Target: ketosteroid isomerase-like protein from Streptosporangiales.

Target sequence: MHPVITAFYRALQEADVEALVRLLHPEFEGRVAPGMPYGVGGVHRGPEDMLVNVWGVIARHYRTAPYAESCVAGPDGTFVVTGRYRGTAVATGRPYEAEFAHVLRLRDDRIVALHQYTDTAKWHEALAA

Starting minibinder sequence: MSDKELALAVLALLLASGVDVKDVDEISKFMSPSTKEKVEEVLEEFKEEGIDINEYLKKYLNN

Computed backbone of the complex, before any changes:
Amino acid sequence: MHPVITAFYRALQEADVEALVRLLHPEFEGRVAPGMPYGVGGVHRGPEDMLVNVWGVIARHYRTAPYAESCVAGPDGTFVVTGRYRGTAVATGRPYEAEFAHVLRLRDDRIVALHQYTDTAKWHEALAA
Amino acid sequence: MSDKELALAVLALLLASGVDVKDVDEISKFMSPSTKEKVEEVLEEFKEEGIDINEYLKKYLNN
Repeated sequence: MHPVITAFYRALQEADVEALVRLLHPEFEGRVAPGMPYGVGGVHRGPEDMLVNVWGVIARHYRTAPYAESCVAGPDGTFVVTGRYRGTAVATGRPYEAEFAHVLRLRDDRIVALHQYTDTAKWHEALAA
Repeated sequence: MSDKELALAVLALLLASGVDVKDVDEISKFMSPSTKEKVEEVLEEFKEEGIDINEYLKKYLNN
């Protein structure tokens, strides 16, 4: 697996905030599964939007991390990573797993695009009292 | 990315995640010692200038 992609998943797993910030290209664009809770779904332009409005919000409500299981290299710096999130919802303490696919694009040894597909039903079920 | 831009991005993420960014020992868990020093410099500048860090960082929040 490409070293930048390995570092990305490690940073998320270890809550290495500085490493995560350093891996994002200044022109980063994130597309997050629209059915995600807390309004994090949709298009996020720039690394700060993704950091604050997606990963920060998720970190407030979940103790979770993505674990890569496969990686397929495509053209033009594109990679498809599949795996699953594992963790708990903070408010309920309920454990959950949610499969994902991340379409990543690399440029200048940084992540310039991330499109997340995930099993949003699992994210919501974890929040149920 | 300049050291100041890095420090601000790190602070914005920590604040959004619910970390008390004024608790220096807590925030040190998320960064290298050199980045911690720069974060501390930024926080001290805001304090000296009377800038509320939460109000300043709202430009990075989607509200």

All structures and binding outcomes below were computed, not measured.

## Variant 1: Asn62→Ser

Binder Asn62, in the C-terminal loop, had no lasting contact with the target. For binding, Asn62→Ser was predicted to be strongly detrimental, so the starting design remained the reference, the design to build on and compare against. The variant could not be placed reliably on the target, and the contacts did not explain why.

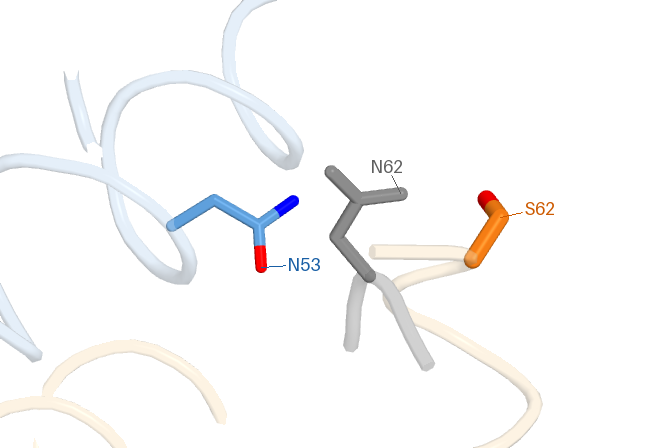
Asn62→Ser near target Asn53, with the variant laid onto the earlier pose, the old side chain gray, the new one orange and the target blue. These views use one predicted model apiece and draw its polar contacts as dashes; the text counts only contacts that most of the models share.

## Variant 2: Ser17→Ala

Ser17, in binder helix 1, grazed target Gly56, Ala59 and Arg60. Assessed Ser17→Ala; the binder fell far short of the reference in predicted binding, and the swap was dropped. No dependable binding mode emerged. The hydroxyl may have mattered in this particular sequence, although it had formed no steady hydrogen bond to the target.

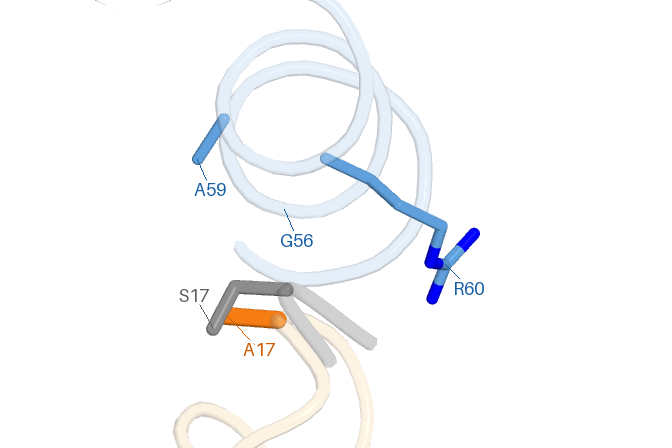
Ser17→Ala beside target Gly56, Ala59 and Arg60.

## Variant 3: Leu13→Phe/Thr35→Met

Binder Leu13, in helix 1, lay against target Val17, Leu51 and Trp55. Binder Thr35, in helix 3, touched and hydrogen-bonded to target Glu18. Quick pass on the pair: it seemed to help predicted binding, and this variant became the reference.

Phe13 kept the leucine's partners and added target Gly56, while Met35 stayed against Glu18 without the hydrogen bond. Binder Met1, Ser17 and Tyr60 gained contacts with target Glu48, Ala59 and Asn53, respectively, while the backbone hydrogen bonds to target Arg60 and a contact with target Arg22 were lost. The ring plausibly filled the hydrophobic patch better, using the room beside a glycine, but neither swap was tested alone.

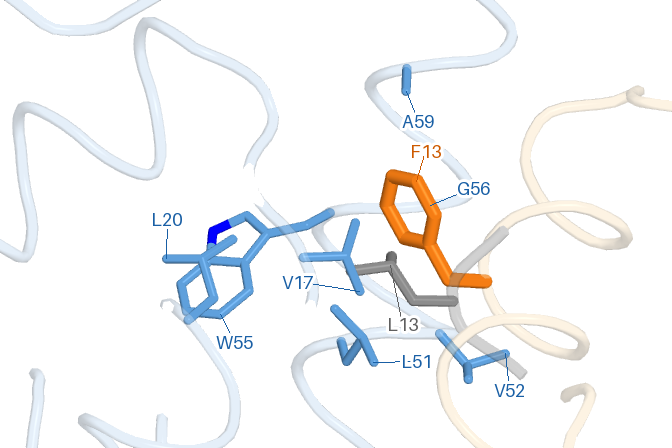
Leu13→Phe among target Val17, Leu51, Trp55 and Gly56.

## Variant 4: Met1→Tyr/Phe13→Trp

The binder's N-terminal Met1 touched target Val21 and Glu48, and its Phe13 covered target Val17, Leu51, Trp55 and Gly56. Logged both swaps; the binder was now expected to bind less readily, and the reference stood.

Tyr1 held only Val21. Trp13 reached target Ala15 and Ala59 but lost Trp55. The indole may have been too large to sit as the phenyl ring did, though the tyrosine could also have been responsible.

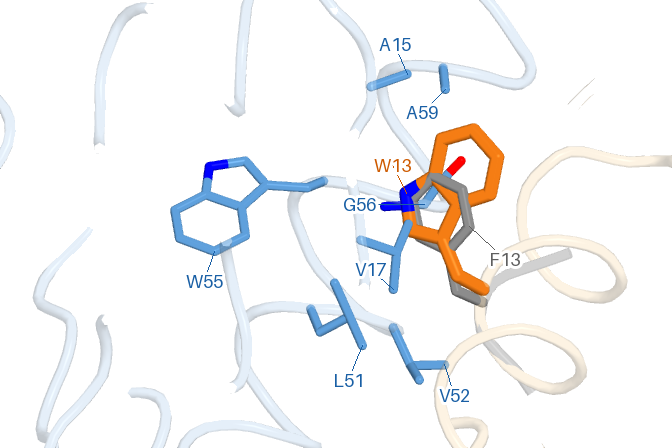
Phe13→Trp with target Ala15, Val17, Leu51, Trp55 and Ala59.

## Variant 5: Ala9→Ile/Phe13→Leu/Leu15→Phe/Ser17→Ile

Along binder helix 1, Ala9 brushed target Glu48, Leu51 and Val52, and Phe13 occupied the patch around target Trp55. Binder Leu15 skimmed target Arg60, and binder Ser17 met target Ala59. With these swaps, the binder ranked far below the reference in the predictions, and none was kept.

Its position on the target became uncertain. Removing the central ring while adding bulk around it may have spoiled the fit of the helix.

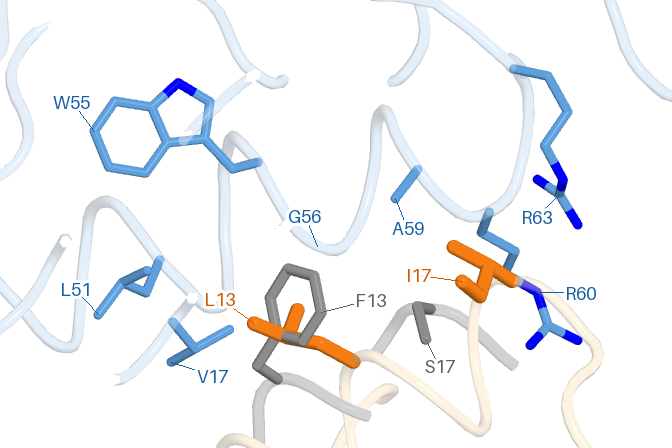
Phe13→Leu and Ser17→Ile with target Val17, Leu51, Trp55, Ala59 and Arg60.

## Variant 6: Met35→Lys

Binder Met35 rested against target Glu18. Predicted binding strength for the Met35→Lys variant was lower than for the reference, so methionine stayed.

Lys35 still touched Glu18 but brought its positive charge close to target Arg22. Repulsion there may have outweighed any attraction to the glutamate. The binder's terminal loops also lost contacts with target Glu48 and Asn53.

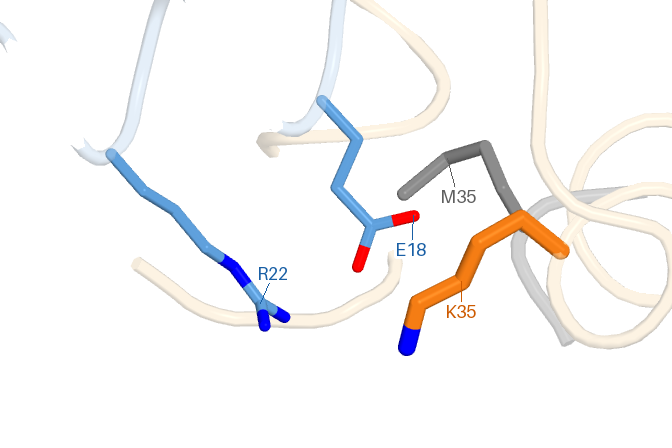
Met35→Lys near target Glu18 and Arg22.

## Variant 7: Leu61→Pro

Leu61, in the binder's C-terminal loop, made only glancing contact with target Val52 and Asn53. For binding to the target, Leu61→Pro was computed to be beneficial, and it was carried forward.

Pro61 settled against target Glu48 and Asp49, while binder Tyr60 and Asn62 gave up their backbone hydrogen bonds to target Asn53. Proline restricts the backbone and may have steered the tail toward a better resting place.

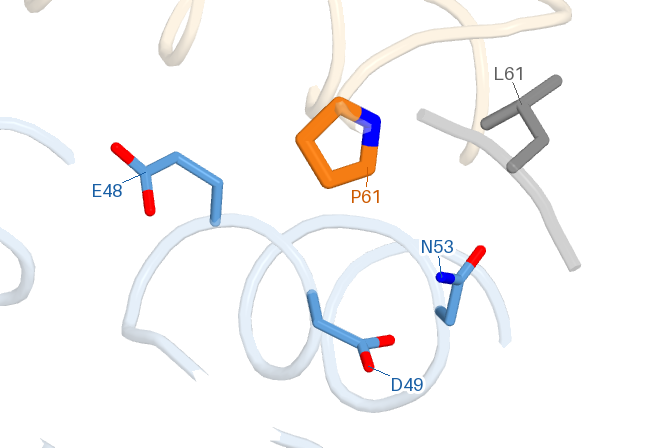
Leu61→Pro with target Glu48, Asp49 and Asn53, the old binder laid onto the new pose.

## Variant 8: Val10→Ile

Val10, in binder helix 1, contacted target Val17. Assessed Val10→Ile; the binder was predicted to perform much like the reference, and valine was retained. Ile10 had the same partner, suggesting that the extra carbon found nothing more to bury.

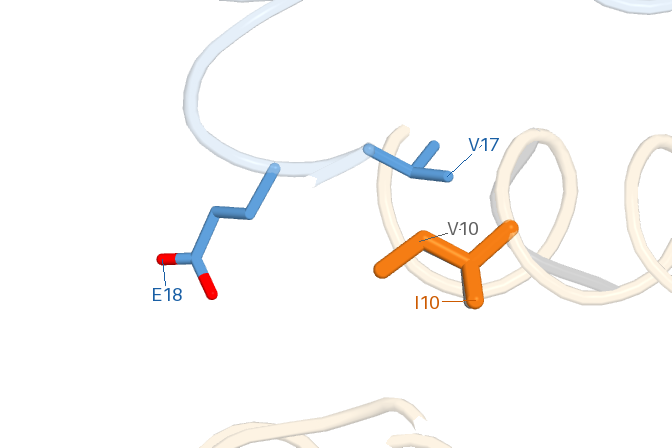
Val10→Ile beside target Val17 and Glu18.

## Variant 9: Ala9→Val

Binder Ala9 only just reached target Leu51. Quick pass on Ala9→Val: it seemed to help modelled binding, and the variant became the reference.

Val9 made firm contact with target Glu48 and Leu51, and binder Ala12 took over from binder Tyr60 against target Val52. The larger nonpolar side chain probably filled space that alanine had left open.

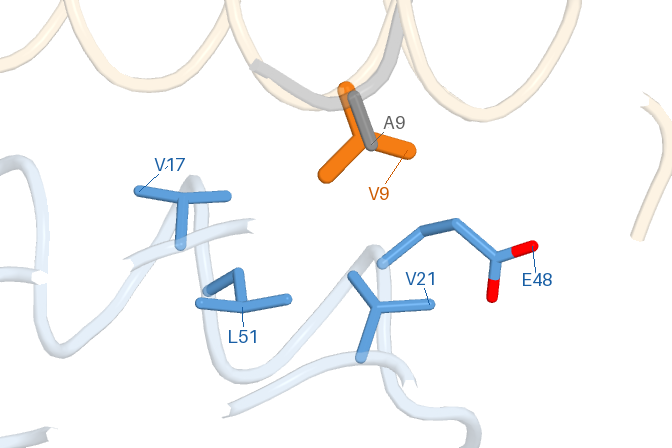
Ala9→Val among target Val17, Val21, Glu48 and Leu51.

## Variant 10: Leu15→Val/Ala16→Gly/Ser17→Gly/Pro61→Ala

In this reference, the backbones of binder Leu15 and Ala16 again hydrogen-bonded to target Arg60. Binder Ala16, Ser17 and Pro61 touched target Gly56, Ala59 and Glu48, respectively. Logged the set; the binder was now predicted to bind far less readily, and the swaps were discarded.

No trustworthy placement was found. Adjacent glycines may have frayed the end of helix 1 that faced Arg60, and losing proline may have loosened the tail.

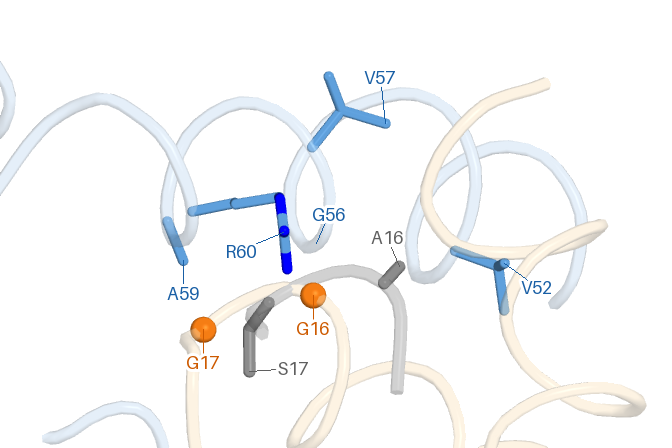
Ala16→Gly and Ser17→Gly with target Val52, Gly56, Ala59 and Arg60.

## Variant 11: Leu8→Ile/Val9→Leu/Ser17→Ala/Met35→Leu

Binder Leu8, in helix 1, had no regular target partner. Binder Val9 met target Glu48 and Leu51, while binder Ser17 and Met35 met target Ala59 and Glu18, respectively. With these swaps, the binder ranked above the reference in predicted binding, and all were carried forward.

The new residues kept the same partners, Ile8 still having none, and binder Tyr60 regained target Val52. Leucine suits a helix better than valine and may have fitted position 9 more snugly, but no single swap could be credited. Ser17→Ala had been very costly alone in variant 2, so its effect apparently depended on the surrounding sequence.

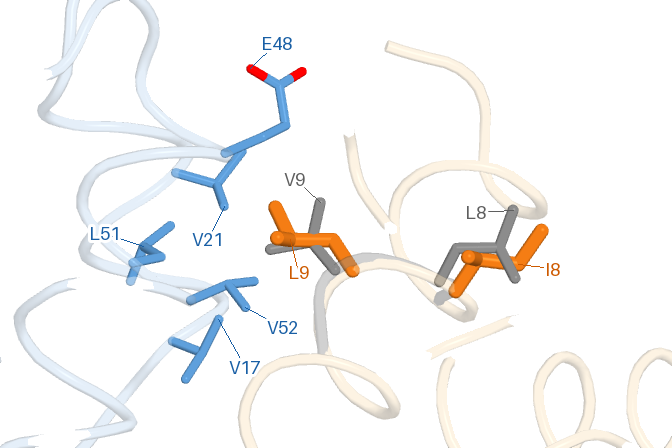
Val9→Leu and Leu8→Ile with target Val17, Val21, Glu48, Leu51 and Val52.

## Variant 12: Val10→Ile/Ser34→Lys

Binder Val10 lay against target Val17, while Ser34, in binder helix 3, had no persistent target contact. Computed binding strength for this variant was far lower than for the reference, which stayed in place.

Ile10 kept Val17 and Lys34 found no partner, so the contacts left the drop unexplained. The earlier neutral result for Val10→Ile pointed toward the lysine, although that test had used a different reference.

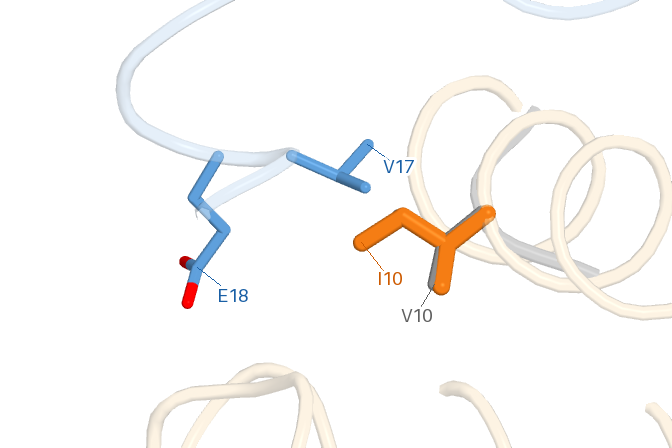
Val10→Ile near target Val17 and Glu18.

## Variant 13: Ala12→Gly/Ala16→Ser/Phe30→Trp/Leu35→Met

Binder Ala12 grazed target Val52, and binder Ala16 sat against target Val52 and Gly56 with its backbone bonded to target Arg60. Target Glu18 was touched lightly by Phe30 of binder helix 2 and more fully by binder Leu35. For binding, the combination was predicted to be highly detrimental, and it was dropped.

Ser16 added hydrogen bonds to the backbone of target Val52 and Val57, Trp30 reached target Ala15, and Gly12 and Met35 kept the old partners. Among other shifts, binder Val10 left target Val17 and binder Ser32 lost its backbone bond to target Glu18. The added bonds may not have repaid the cost of burying a hydroxyl and putting glycine in a helix.

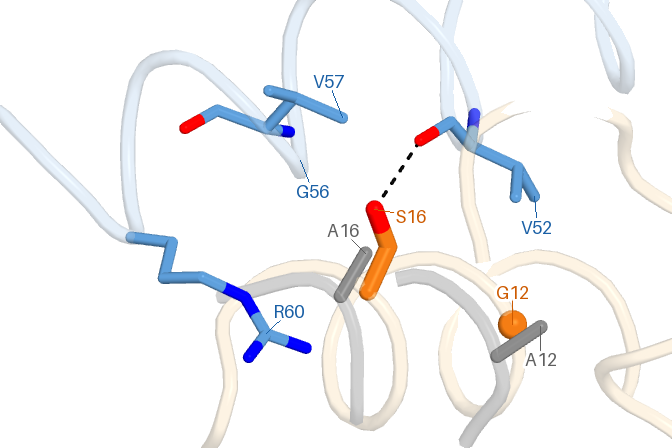
Ala16→Ser and Ala12→Gly with target Val52, Gly56, Val57 and Arg60.

## Variant 14: Leu6→Ala/Leu35→Met

Leu6, early in binder helix 1, covered target Val21, and binder Leu35 touched target Glu18. Assessed the pair; the binder underperformed the reference in the predictions, and neither swap was kept.

Ala6 only skimmed target Val21 and Arg22, Met35 stayed on Glu18, and the binder shifted. Its Asp3 formed a salt bridge with Arg22 and its Leu9 and Val10 reached Val21, but contacts with target Glu48 and Ala59 were lost. Shortening Leu6 may have removed a support that held the helix in position.

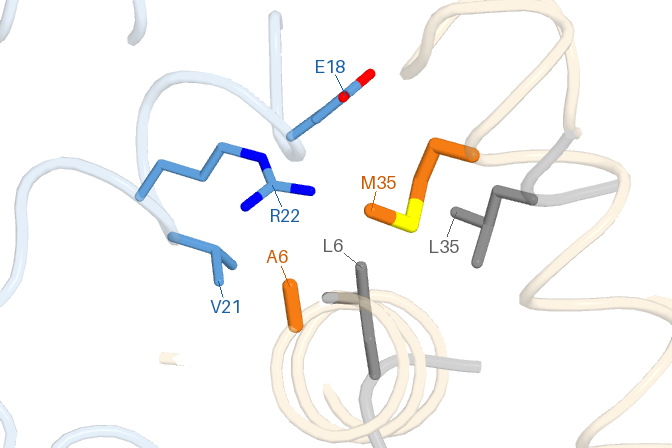
Leu6→Ala and Leu35→Met with target Glu18, Val21 and Arg22.

## Variant 15: Lys22→Phe

Binder Lys22, in the loop after helix 1, did not consistently touch the target. Quick pass on Lys22→Phe: it seemed to hurt predicted binding, and lysine stayed. Phe22 had no target partner either, so the contacts offered no explanation. An effect on the binder's own fold or charge was possible.

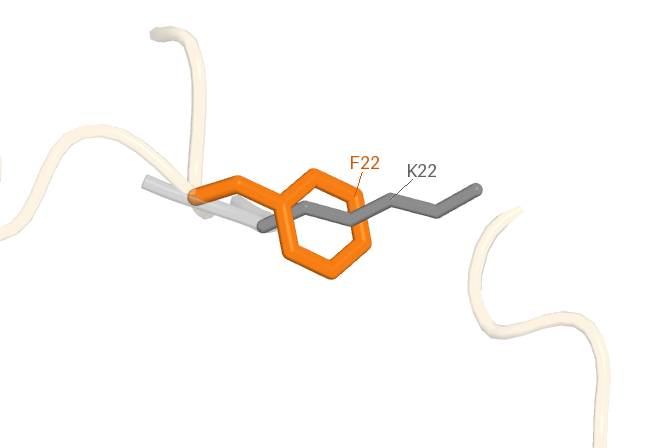
Lys22→Phe, with no target residue near enough to be drawn.

## Variant 16: Leu35→Met

Binder Leu35 lay alongside target Glu18. Logged Leu35→Met alone; the binder was expected to bind about as before, and the reference was unchanged.

Met35 kept Glu18, and binder Phe13 picked up target Leu51. The two nonpolar side chains appeared interchangeable here, which made Leu6→Ala the likely cause of the loss in variant 14.

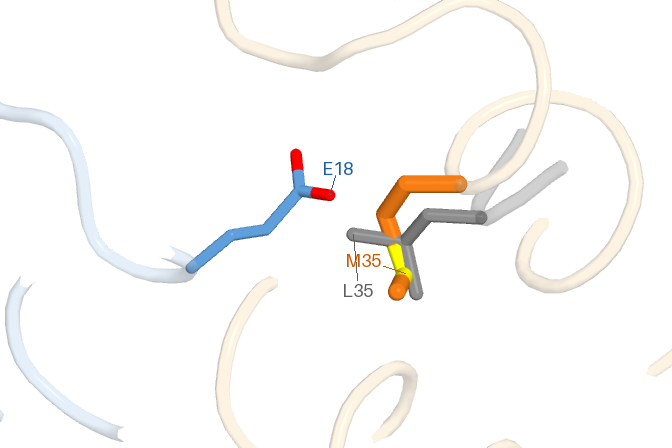
Leu35→Met beside target Glu18.

## Variant 17: Leu6→Ala/Leu14→Ala/Lys22→Phe/Glu40→Lys

Binder Leu6 rested on target Val21. The binder's Leu14 (helix 1), Lys22 (loop) and Glu40 (helix 3) had no stable target contacts. With these swaps, the binder was predicted to rank below the reference, and they were set aside.

Ala6 merely brushed target Arg22, and the other new residues found no partner. As in variant 14, binder Asp3 paired with Arg22 while contacts with target Glu48 and Ala59 fell away. This again suggested a supporting role for Leu6, though Lys22→Phe had also been unfavorable alone.

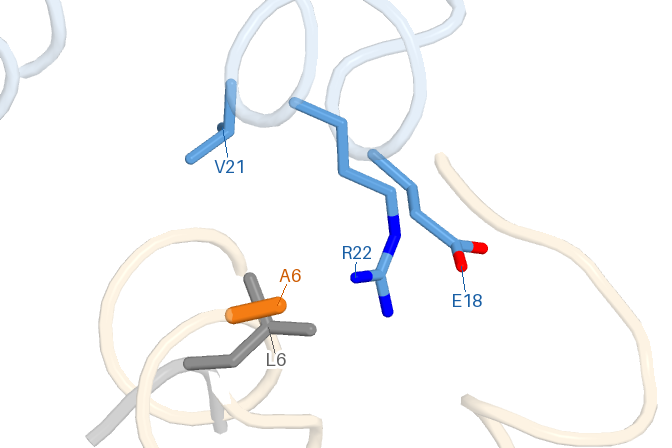
Leu6→Ala near target Glu18, Val21 and Arg22.

## Final design

Variant 11 was the best overall, with predicted binding far better than that of the start. It differed from the start by Leu8→Ile/Ala9→Leu/Leu13→Phe/Ser17→Ala/Thr35→Leu/Leu61→Pro, and its interface was modelled with confidence.

Final sequence: MSDKELAILVLAFLLAAGVDVKDVDEISKFMSPSLKEKVEEVLEEFKEEGIDINEYLKKYPNN

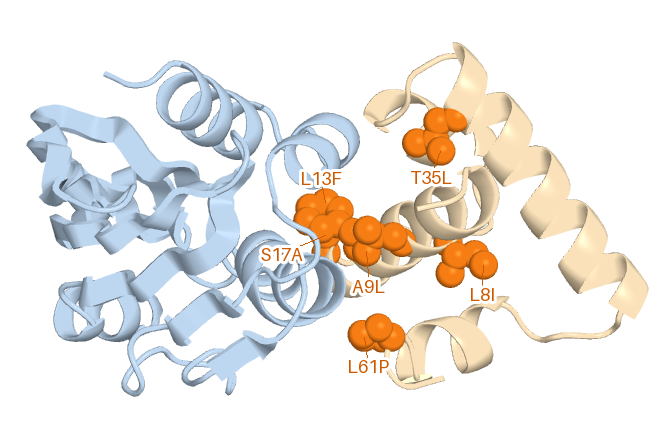
The whole final complex, with the target pale blue, the binder pale orange and the side chains that differ from the start as orange spheres.

## What the predictions favored

The predictions favored a nonpolar face on binder helix 1, graded in size. Its center was Phe13, against target Val17, Trp55 and Gly56; leucine and tryptophan there belonged to poorer designs, though always alongside other differences. Binder position 9 did better with an aliphatic side chain larger than alanine, reaching target Glu48 and Leu51. Binder Leu6 covered target Val21, and Val10 of the binder sufficed against target Val17. At the helix end, the binder's small Ala16 and Ala17 fitted against target Val52, Gly56 and Ala59, while the backbone at binder positions 15 and 16 hydrogen-bonded to target Arg60.

Around that helix, target Glu18 was met by hydrogen bonds from binder Ser32 and by leucine or methionine at binder position 35. In the binder's tail, proline was favored at position 61, joining binder Tyr60 and Met1 against target Glu48.

The predictions argued against lysine at binder position 35, near target Arg22, and against trimming binder Leu6. Glycines in helix 1 and added bulk at its end also looked unfavorable, on the evidence of combined swaps only. New hydrogen bonds or salt bridges did not rescue variants that lost packing elsewhere. Positions without target contacts were not automatically free to change, as binder Asn62→Ser and Lys22→Phe each lowered predicted binding.